The site on the hemerythrin-like metal-binding domain protein of Rubidibacter lacunae posed a problem of mixed chemistry. Its helices presented a run of basic side chains, several carboxylates, and a patch of nonpolar and aromatic residues, all of which an 89-residue minibinder had to meet with a single face.

Target sequence: MLDSYLLTNTREPNGMSIAPWSDEYCTDHHVIDTQHQTLFELVNRIHDAIIAGESHCSAVRAMLADFEVLAQEHFELEEELMRTYQYPNYEVHFGMHRRLCRKVRSALEKYDRDTDAFSHDVPQVLADWMIHHIRGEDRQTIAFLQSRIKAPATTLKA

Starting binder sequence: SDEGLSEEEKKEKKIYEVAVLLDEISDALSDILDSDEYSASKRKQIKKAVSKIVEDLEKLLEQYPDADENKGEMGLKNLKRIKRLLKEL

Here is the predicted structure of the unmutated complex.
């Protein structure tokens, strides 16, 4: 029955979720915020499957692969914006993105080799990375970029 | 390498570099735990050497308590994971 599903949705805040979404992570860029929320949801679903003893299921592998694809699309958007507006810390931010992609690829490769070798702490590692990256880098980056987008109208007076 | 950076920017760069190194150490320990190529004696040697390096990195992280709070938290979480992995080694 979907009542338990609705109850699951109404037990926000996600106090038991490994990566609970919080409005503090909002950057005020709708597409980026949506991508961040979807990445959090994927990490939470992977973690829930592991807790349920389903780590060997093809669904876990599929969710991690979906995470990789969405993360790459998300990073490409941020990197394009950073290049367009000449964000000063581009190289550091880009390096962080490459590091996450390598972690996810390594996790997928371990899973494919032997699901018993899949580390149960992968969701926690991803969650910690996302929270710190969003709070420290993405919010600063998007705030800078949006000031540049809005500032041209103000700067052009005179 | 640090030319043209303010003192605050240099501090933030050092904190980030420490956090990244801790992250790399945690990945390496995970790989060692997953591998059959390391004897118990070799694992013990690795544990001792890594523990010393981690202790030094922890001290470096503590030198910058007022730096970017978020990068400091990243380093602390990486430290927690490393300490858990070392117990398994």
């Amino acid at each position: 029955m979907l009542d338990s599903y609705l109850l699951t949705n109404t037990r926000e805040p996600n106090g038991m979720s490994i990566a609970p979404w919080s409005d503090e992570y909002c950057t005020d860029h709708h597409v980026i915020d949506t991508q961040h929320q979807t990445l959090f949801e994927l990490v939470n679903r992977i973690h829930d499957a592991i807790i349920a003893g389903e780590s060997h299921c093809s669904a876990v592998r599929a969710m991690l692969a979906d995470f990789e694809v969405l993360a790459q699309e998300h990073f490409e958007l941020e990197e394009e914006l950073m290049r367009t507006y000449q964000y000063p810390n581009y190289e550091v931010h880009f390096g962080m993105h490459r590091r996450l992609c390598r972690k996810v690829r390594s996790a997928l490769e371990k899973y494919d080799r032997d699901t018993d070798a899949f580390s149960h702490d992968v969701p926690q590692v991803l969650a910690d990375w996302m929270i710190h990256h969003i709070r420290g880098e993405d919010r600063q980056t998007i705030a800078f970029l949006q000031s540049r987008i809005k500032a041209p109208a103000t700067t052009l007076k005179a | 390498s640090d030319e043209g950076l303010s003192e605050e920017e240099k501090k933030e760069k050092k904190i980030y570099e420490v956090a990244v190194l801790l992250d790399e150490i945690s990945d390496a320990l995970s790989d060692i735990l997953d591998s059959d190529e390391y004897s118990a004696s070799k694992r013990k040697q690795i544990k001792k050497a890594v523990s010393k390096i981690v202790e030094d990195l922890e001290k470096l992280l503590e030198q910058y308590p007022d730096a970017d709070e978020n990068k400091g938290e990243m380093g602390l979480k990486n430290l927690k994971r490393i300490k858990r992995l070392l117990k398994e080694l």

All structures and outcomes here were computed by a predictive model, and none was measured in an assay.

In the starting model, binder helix 1 laid five acidic residues along the target's R99, K103 and K110, while its Y16 rested against target V92 and M96. Binder helix 3, from N70 to R84, faced the target between D121 and E137. Each trial mutated the best binder so far, which I call the reference, and was judged against it.

Trial 1 modified the binder through D31E and R81Y, and its predicted affinity fell. Binder D31 had formed a salt bridge with target K110, while R81 had paired with target D121 and leaned on V125. The variant could not be placed reliably, so its contacts were unknown. Glutamate kept a charge and tyrosine gave one up, but neither mutation could be blamed separately.

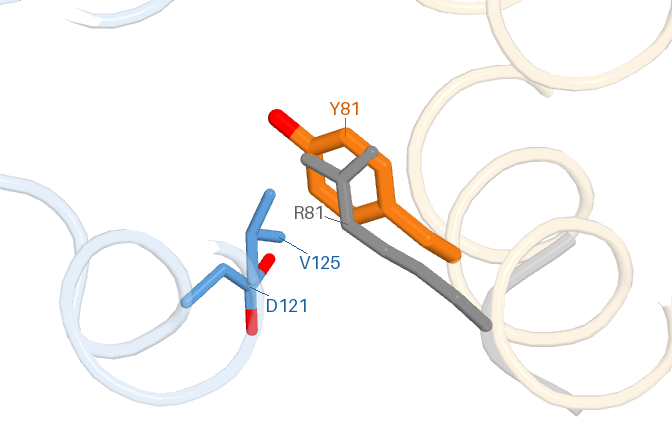
Binder R81Y near target D121 and V125, with the old side chain in gray, the new one in orange and target residues in blue. The close-ups each come from a single predicted structure, whose polar contacts are dashed; the discussion ignores those that don't recur across predictions.

My reading of the prediction for trial 2 was that R81S weakened binding greatly. Again the model settled on no dependable arrangement. Serine was probably too short to reach target D121 and V125 as arginine had, and this time the loss belonged to position 81 alone.

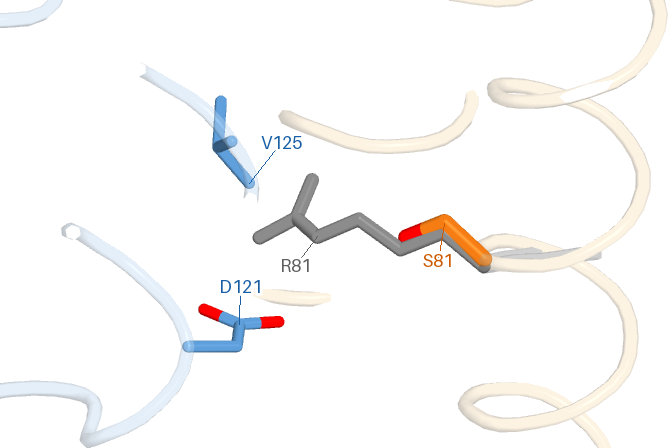
Binder R81S with target D121 and V125, the variant superimposed on the earlier design's pose.

The variant in trial 3, carrying R81Y and R84S, was predicted to bind less tightly than the reference. Both arginines had formed salt bridges with target D121, so removing them plausibly left that carboxylate without a charged partner. With no trustworthy model of the new complex, I could not tell whether tyrosine offered anything in return.

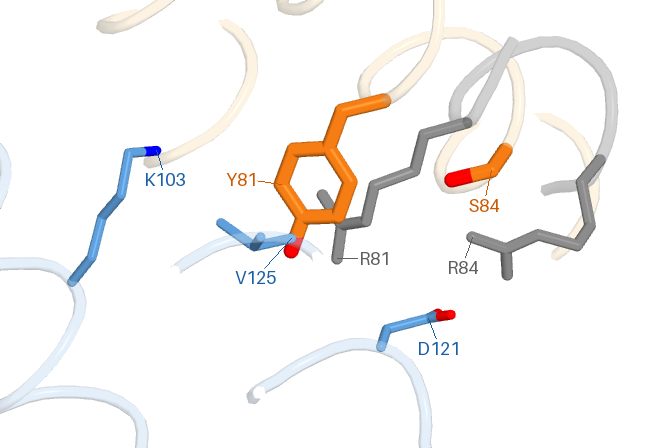
Binder R81Y and R84S with target K103, D121 and V125.

Trial 4 introduced K77M, and computed affinity held about steady. Methionine lay against target D128 and H132 as lysine had, but without the salt bridge to D128. Elsewhere, binder N70 lost contacts with target H132 and R135, binder K71 gained one with target M96, and binder R81 came near the like charge of target K103. The salt bridge at 77 seemed dispensable in this setting, and the starting design remained the reference.

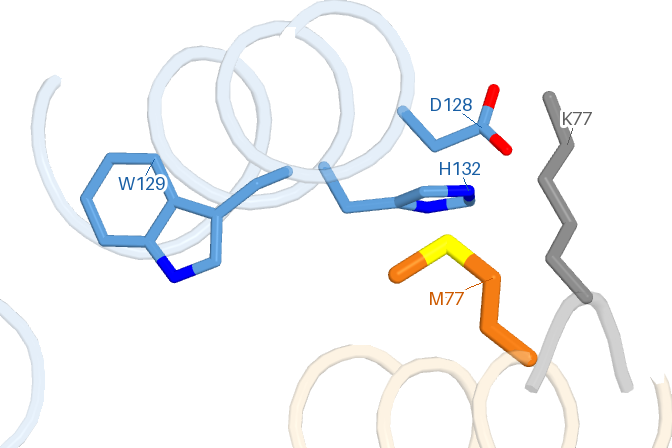
Binder K77M with target D128, W129 and H132.

For trial 5, the prediction was that M74W with K77Q strengthened binding greatly. Methionine at 74, on helix 3, had touched only target H132, whereas tryptophan spread across D128, W129 and H132. Glutamine at 77 gave up the salt bridge but stayed against target D128 and hydrogen-bonded to H132. I suspected that the broad indole suited this aromatic patch, although the trial did not separate the two mutations. Both were carried forward in the new reference.

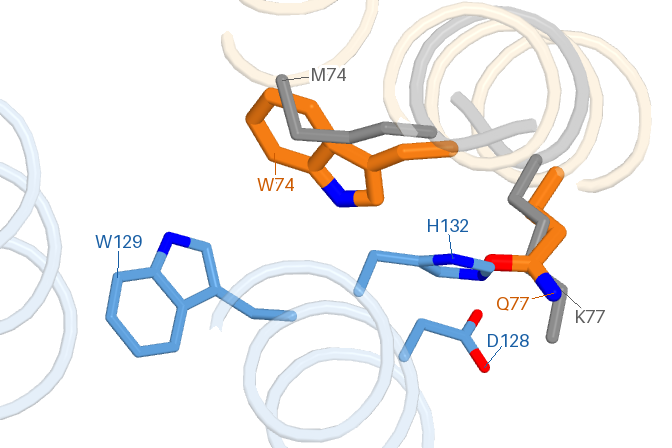
Binder M74W and K77Q with target D128, W129 and H132.

Taken alone, D23Y in trial 6 gave a variant expected to bind far less tightly than the reference. The aspartate, on helix 1, had paired with target K103, and with tyrosine there the binder's placement became uncertain. Either the lost charge or the bulk of the ring could have been responsible.

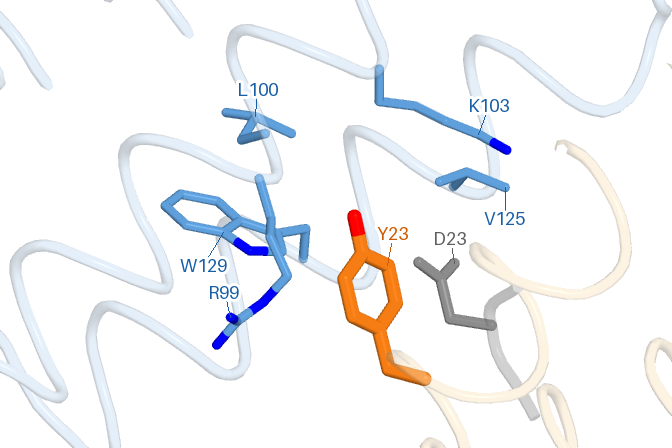
Binder D23Y with target R99, L100, K103, V125 and W129.

In trial 7 the binder was changed through E73F, and its modelled affinity dropped. The glutamate, on helix 3, had rested on target H132 and formed a salt bridge with R135, while phenylalanine only grazed H132. Binder W74 also lost contact with target D128, though binder R81 picked up a salt bridge to target D121. The ring apparently found too little surface to repay the loss of an ion pair.

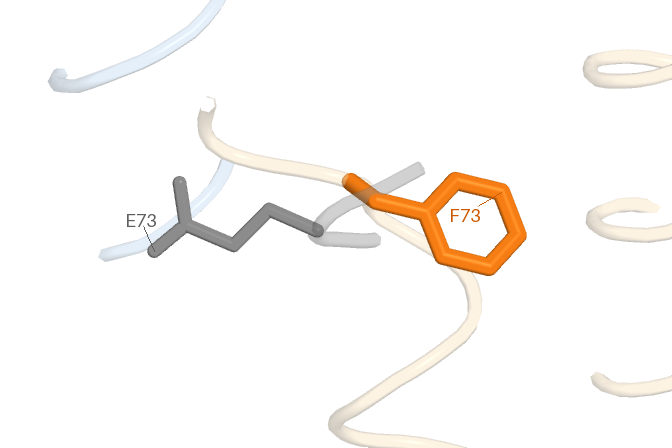
Binder E73F, with the old binder superimposed on the new pose and no target residue near enough to draw.

Going by the calculation for trial 8, E12K strengthened binding greatly. Neither glutamate nor lysine made a persistent target contact from this helix 1 position, so the contacts did not explain the gain. Reversing the charge might have altered long-range electrostatics or the binder's own helix, but that was conjecture. E12K joined the reference.

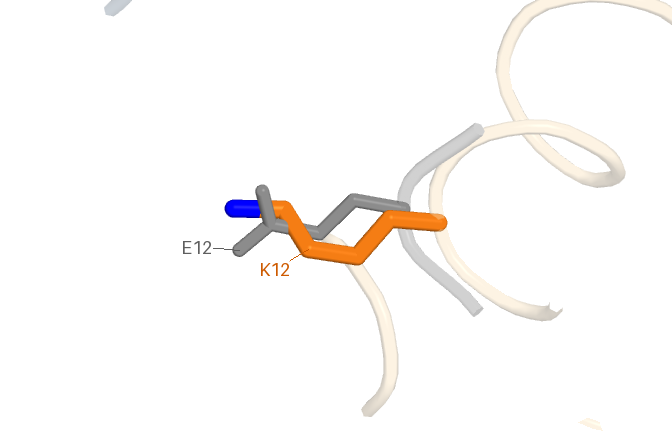
Binder E12K, with no target residue near enough to draw.

The trial 9 variant, with D34N and Q77K, was predicted to bind more tightly than the reference. On helix 1, position 34 exchanged a salt bridge to target K110 for contact with A117. The restored lysine at 77 recovered its salt bridge to target D128 while keeping glutamine's packing and its hydrogen bond to H132. Serving both neighbours may have helped, but the share owed to each mutation was unresolved. Both were kept.

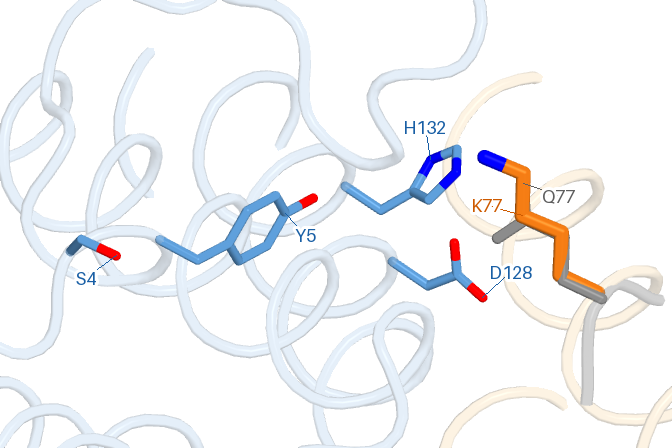
Binder Q77K with target S4, Y5, D128 and H132.

Trial 10 brought in D27E and R81V, and predicted affinity declined. Glutamate at 27 preserved the salt bridge to target K103. In this reference, binder R81 lay along target D121 and V125 and paired with D128, and valine retained only the D121 contact. The visible losses thus pointed to the short, nonpolar valine, though a cost from the longer acid could not be excluded.

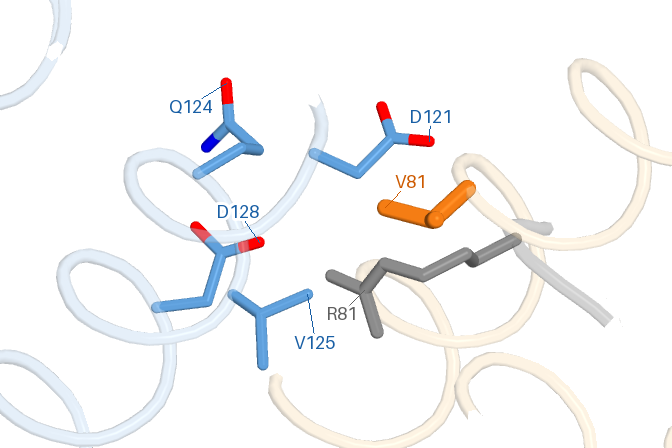
Binder R81V with target D121, Q124, V125 and D128.

As I read the prediction for trial 11, N34R with N70R weakened binding severely. Binder N70 had made several hydrogen bonds with target H132, involving both backbone and side chain, and had nestled against H132 and R135. Arginine lost that network and lay against target R135 and G136, bringing two positive charges together. Binder K77 also lost its hydrogen bond to target H132. At 34, arginine left target A117, hydrogen-bonded to the backbone of D116 and F118, and touched F118 and S119. The disruption around position 70 looked the likelier cause, although it was not tested alone.

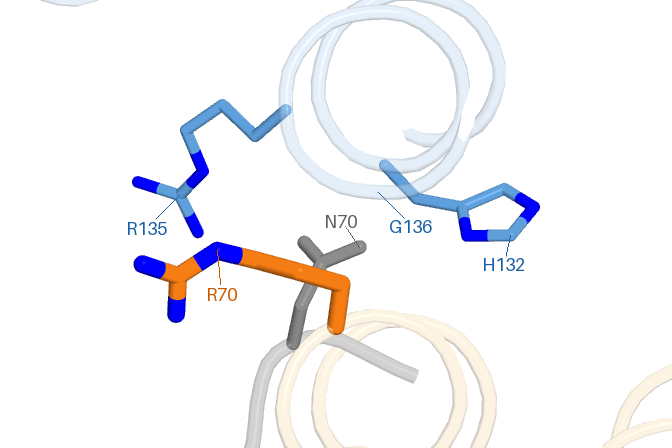
Binder N70R with target H132, R135 and G136.

With W74T and L85Y, the trial 12 variant was expected to bind much less tightly than the reference. Tryptophan had covered target M96, D128, W129 and H132, whereas threonine scarcely reached H132. Tyrosine at 85 turned a glancing contact with target D121 into packing and a hydrogen bond, and binder D23 gained a salt bridge to target R99. Meanwhile binder N70 lost a backbone hydrogen bond to target H132, and binder R81 came away from target D121. I inferred that the new polar contacts could not replace the surface the indole had buried.

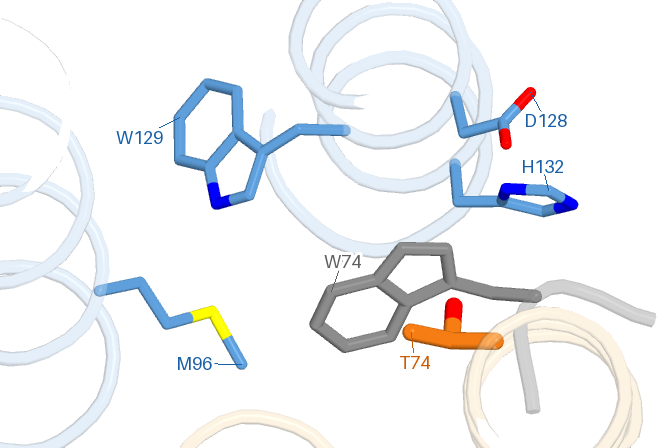
Binder W74T with target M96, D128, W129 and H132.

Trial 13 altered the binder through R81H, and computed affinity stayed about level. Histidine gave up the contact with target V125 and the salt bridge to D128, but remained against D121 and hydrogen-bonded to it. In this background, then, a polar contact with that carboxylate seemed able to stand in for arginine's ion pair. The reference kept R81.

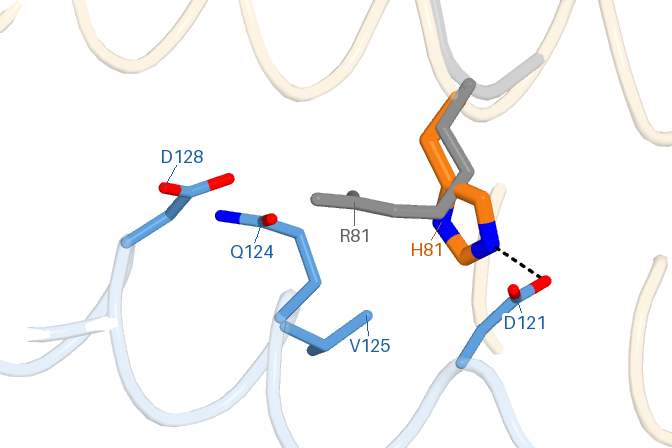
Binder R81H with target D121, Q124, V125 and D128.

The prediction for trial 14 was that D23V with K77I weakened binding sharply. Binder D23 had paired with target K103, and binder K77 had engaged target D128 and H132. No reliable pose emerged for the variant. Both replacements were nonpolar and beta-branched, a shape that helices tend to disfavor. Since methionine had earlier been tolerated at 77, I suspected position 23 or the branching more than the loss of lysine's charge, though the background had changed.

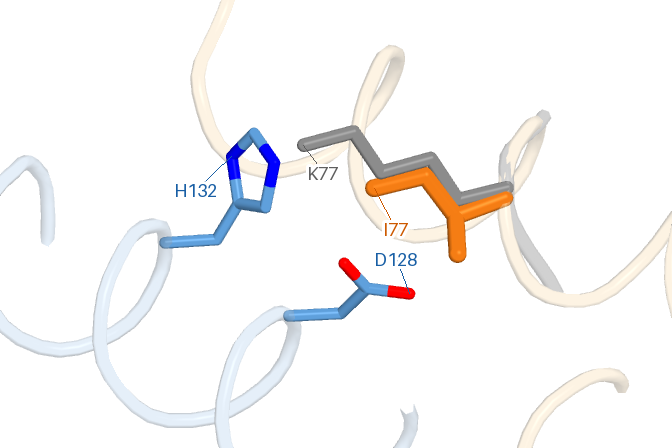
Binder K77I with target D128 and H132, the variant superimposed on the earlier design's pose.

The W74Y and K77R variant of trial 15 was modelled as binding less tightly than the reference. Tyrosine still met target D128, W129 and H132 but no longer reached M96. Arginine kept the salt bridge to target D128 and let go of H132. Binder N70 also rearranged, losing two hydrogen bonds to target H132 and trading its packing against R135 for a hydrogen bond. Even conservative mutations, made together, seemed to disturb the close fit around that histidine.

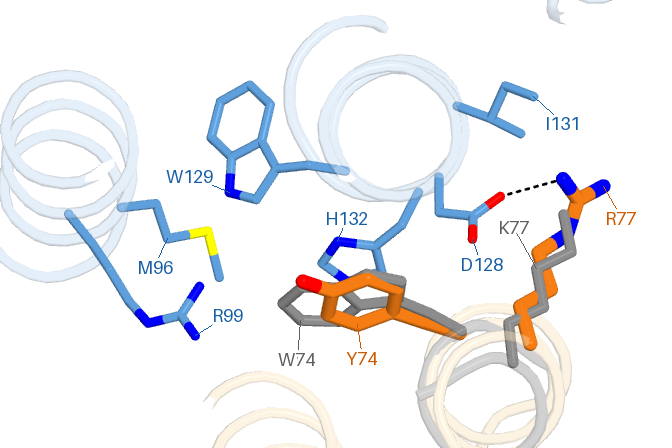
Binder W74Y and K77R with target M96, R99, D128, W129, I131 and H132.

In trial 16 the binder received N70M and E73Y, and its predicted affinity fell steeply. Methionine made no lasting target contact where asparagine had held target H132. Tyrosine lost the salt bridge to target R135 and only brushed D128 and H132. The binder shifted as a whole: its N34 left target A117, its W74 left target D128, and its K77 lost the hydrogen bond to target H132, although its R81 gained a salt bridge to target D121. The two polar residues together had probably helped hold helix 3 in register.

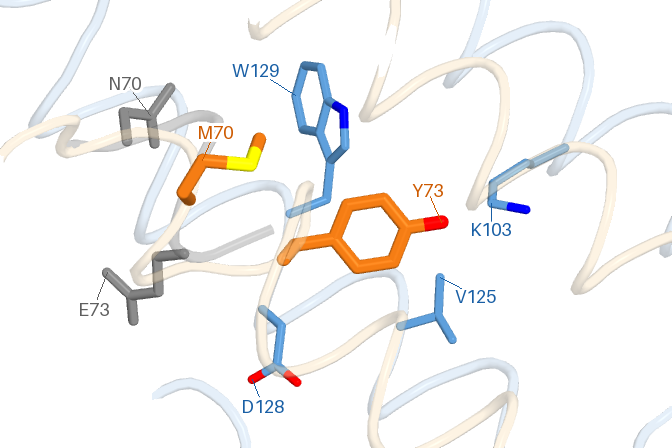
Binder E73Y and N70M with target K103, V125, D128 and W129, the old binder superimposed on the new pose.

The best design was the reference established in trial 9, predicted to bind far more tightly than the start and modelled with a confident interface. It carried E12K, D34N and M74W, with position 77 back at its original lysine.

Final binder sequence: SDEGLSEEEKKKKKIYEVAVLLDEISDALSDILNSDEYSASKRKQIKKAVSKIVEDLEKLLEQYPDADENKGEWGLKNLKRIKRLLKEL

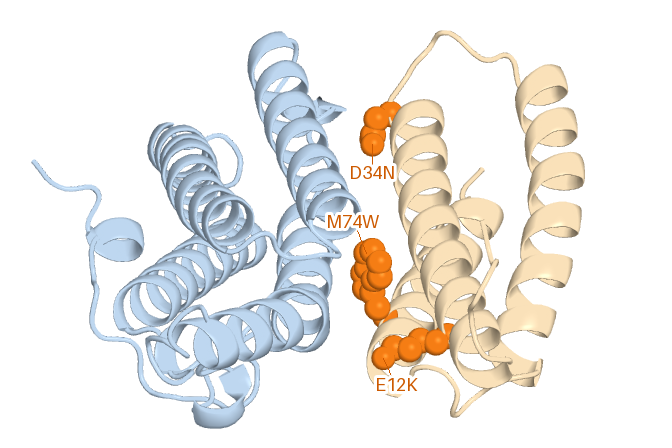
The whole final complex, with the target in pale blue, the binder in pale orange and the side chains that differ from the start as orange spheres.

Overall, the predictions favored a binder with one broad aromatic contact surrounded by well-matched polar ones. On helix 3 that meant tryptophan at 74 over target M96, D128, W129 and H132, asparagine at 70 hydrogen-bonding to target H132, and glutamate at 73 opposite target R135. Lysine at 77 served both target D128 and H132, though neutral methionine and glutamine were accommodated in earlier backgrounds. At 81, arginine or histidine could engage the target's carboxylates, while binder R84 and K71 paired with target D121 and E137 at either end of the interface.

On helix 1, the favored design kept acids at 23, 24, 27 and 31 facing target R99, K103 and K110, with the clearest evidence at 23. It also had asparagine at 34, never tested alone, and lysine at 12, whose benefit had no explanation in the contacts. The predictions went against variants that shrank binder position 74, put a short side chain at 81, set a positive charge beside target R135, or replaced the polar residues at binder positions 23, 70 and 73 with hydrophobic or aromatic ones.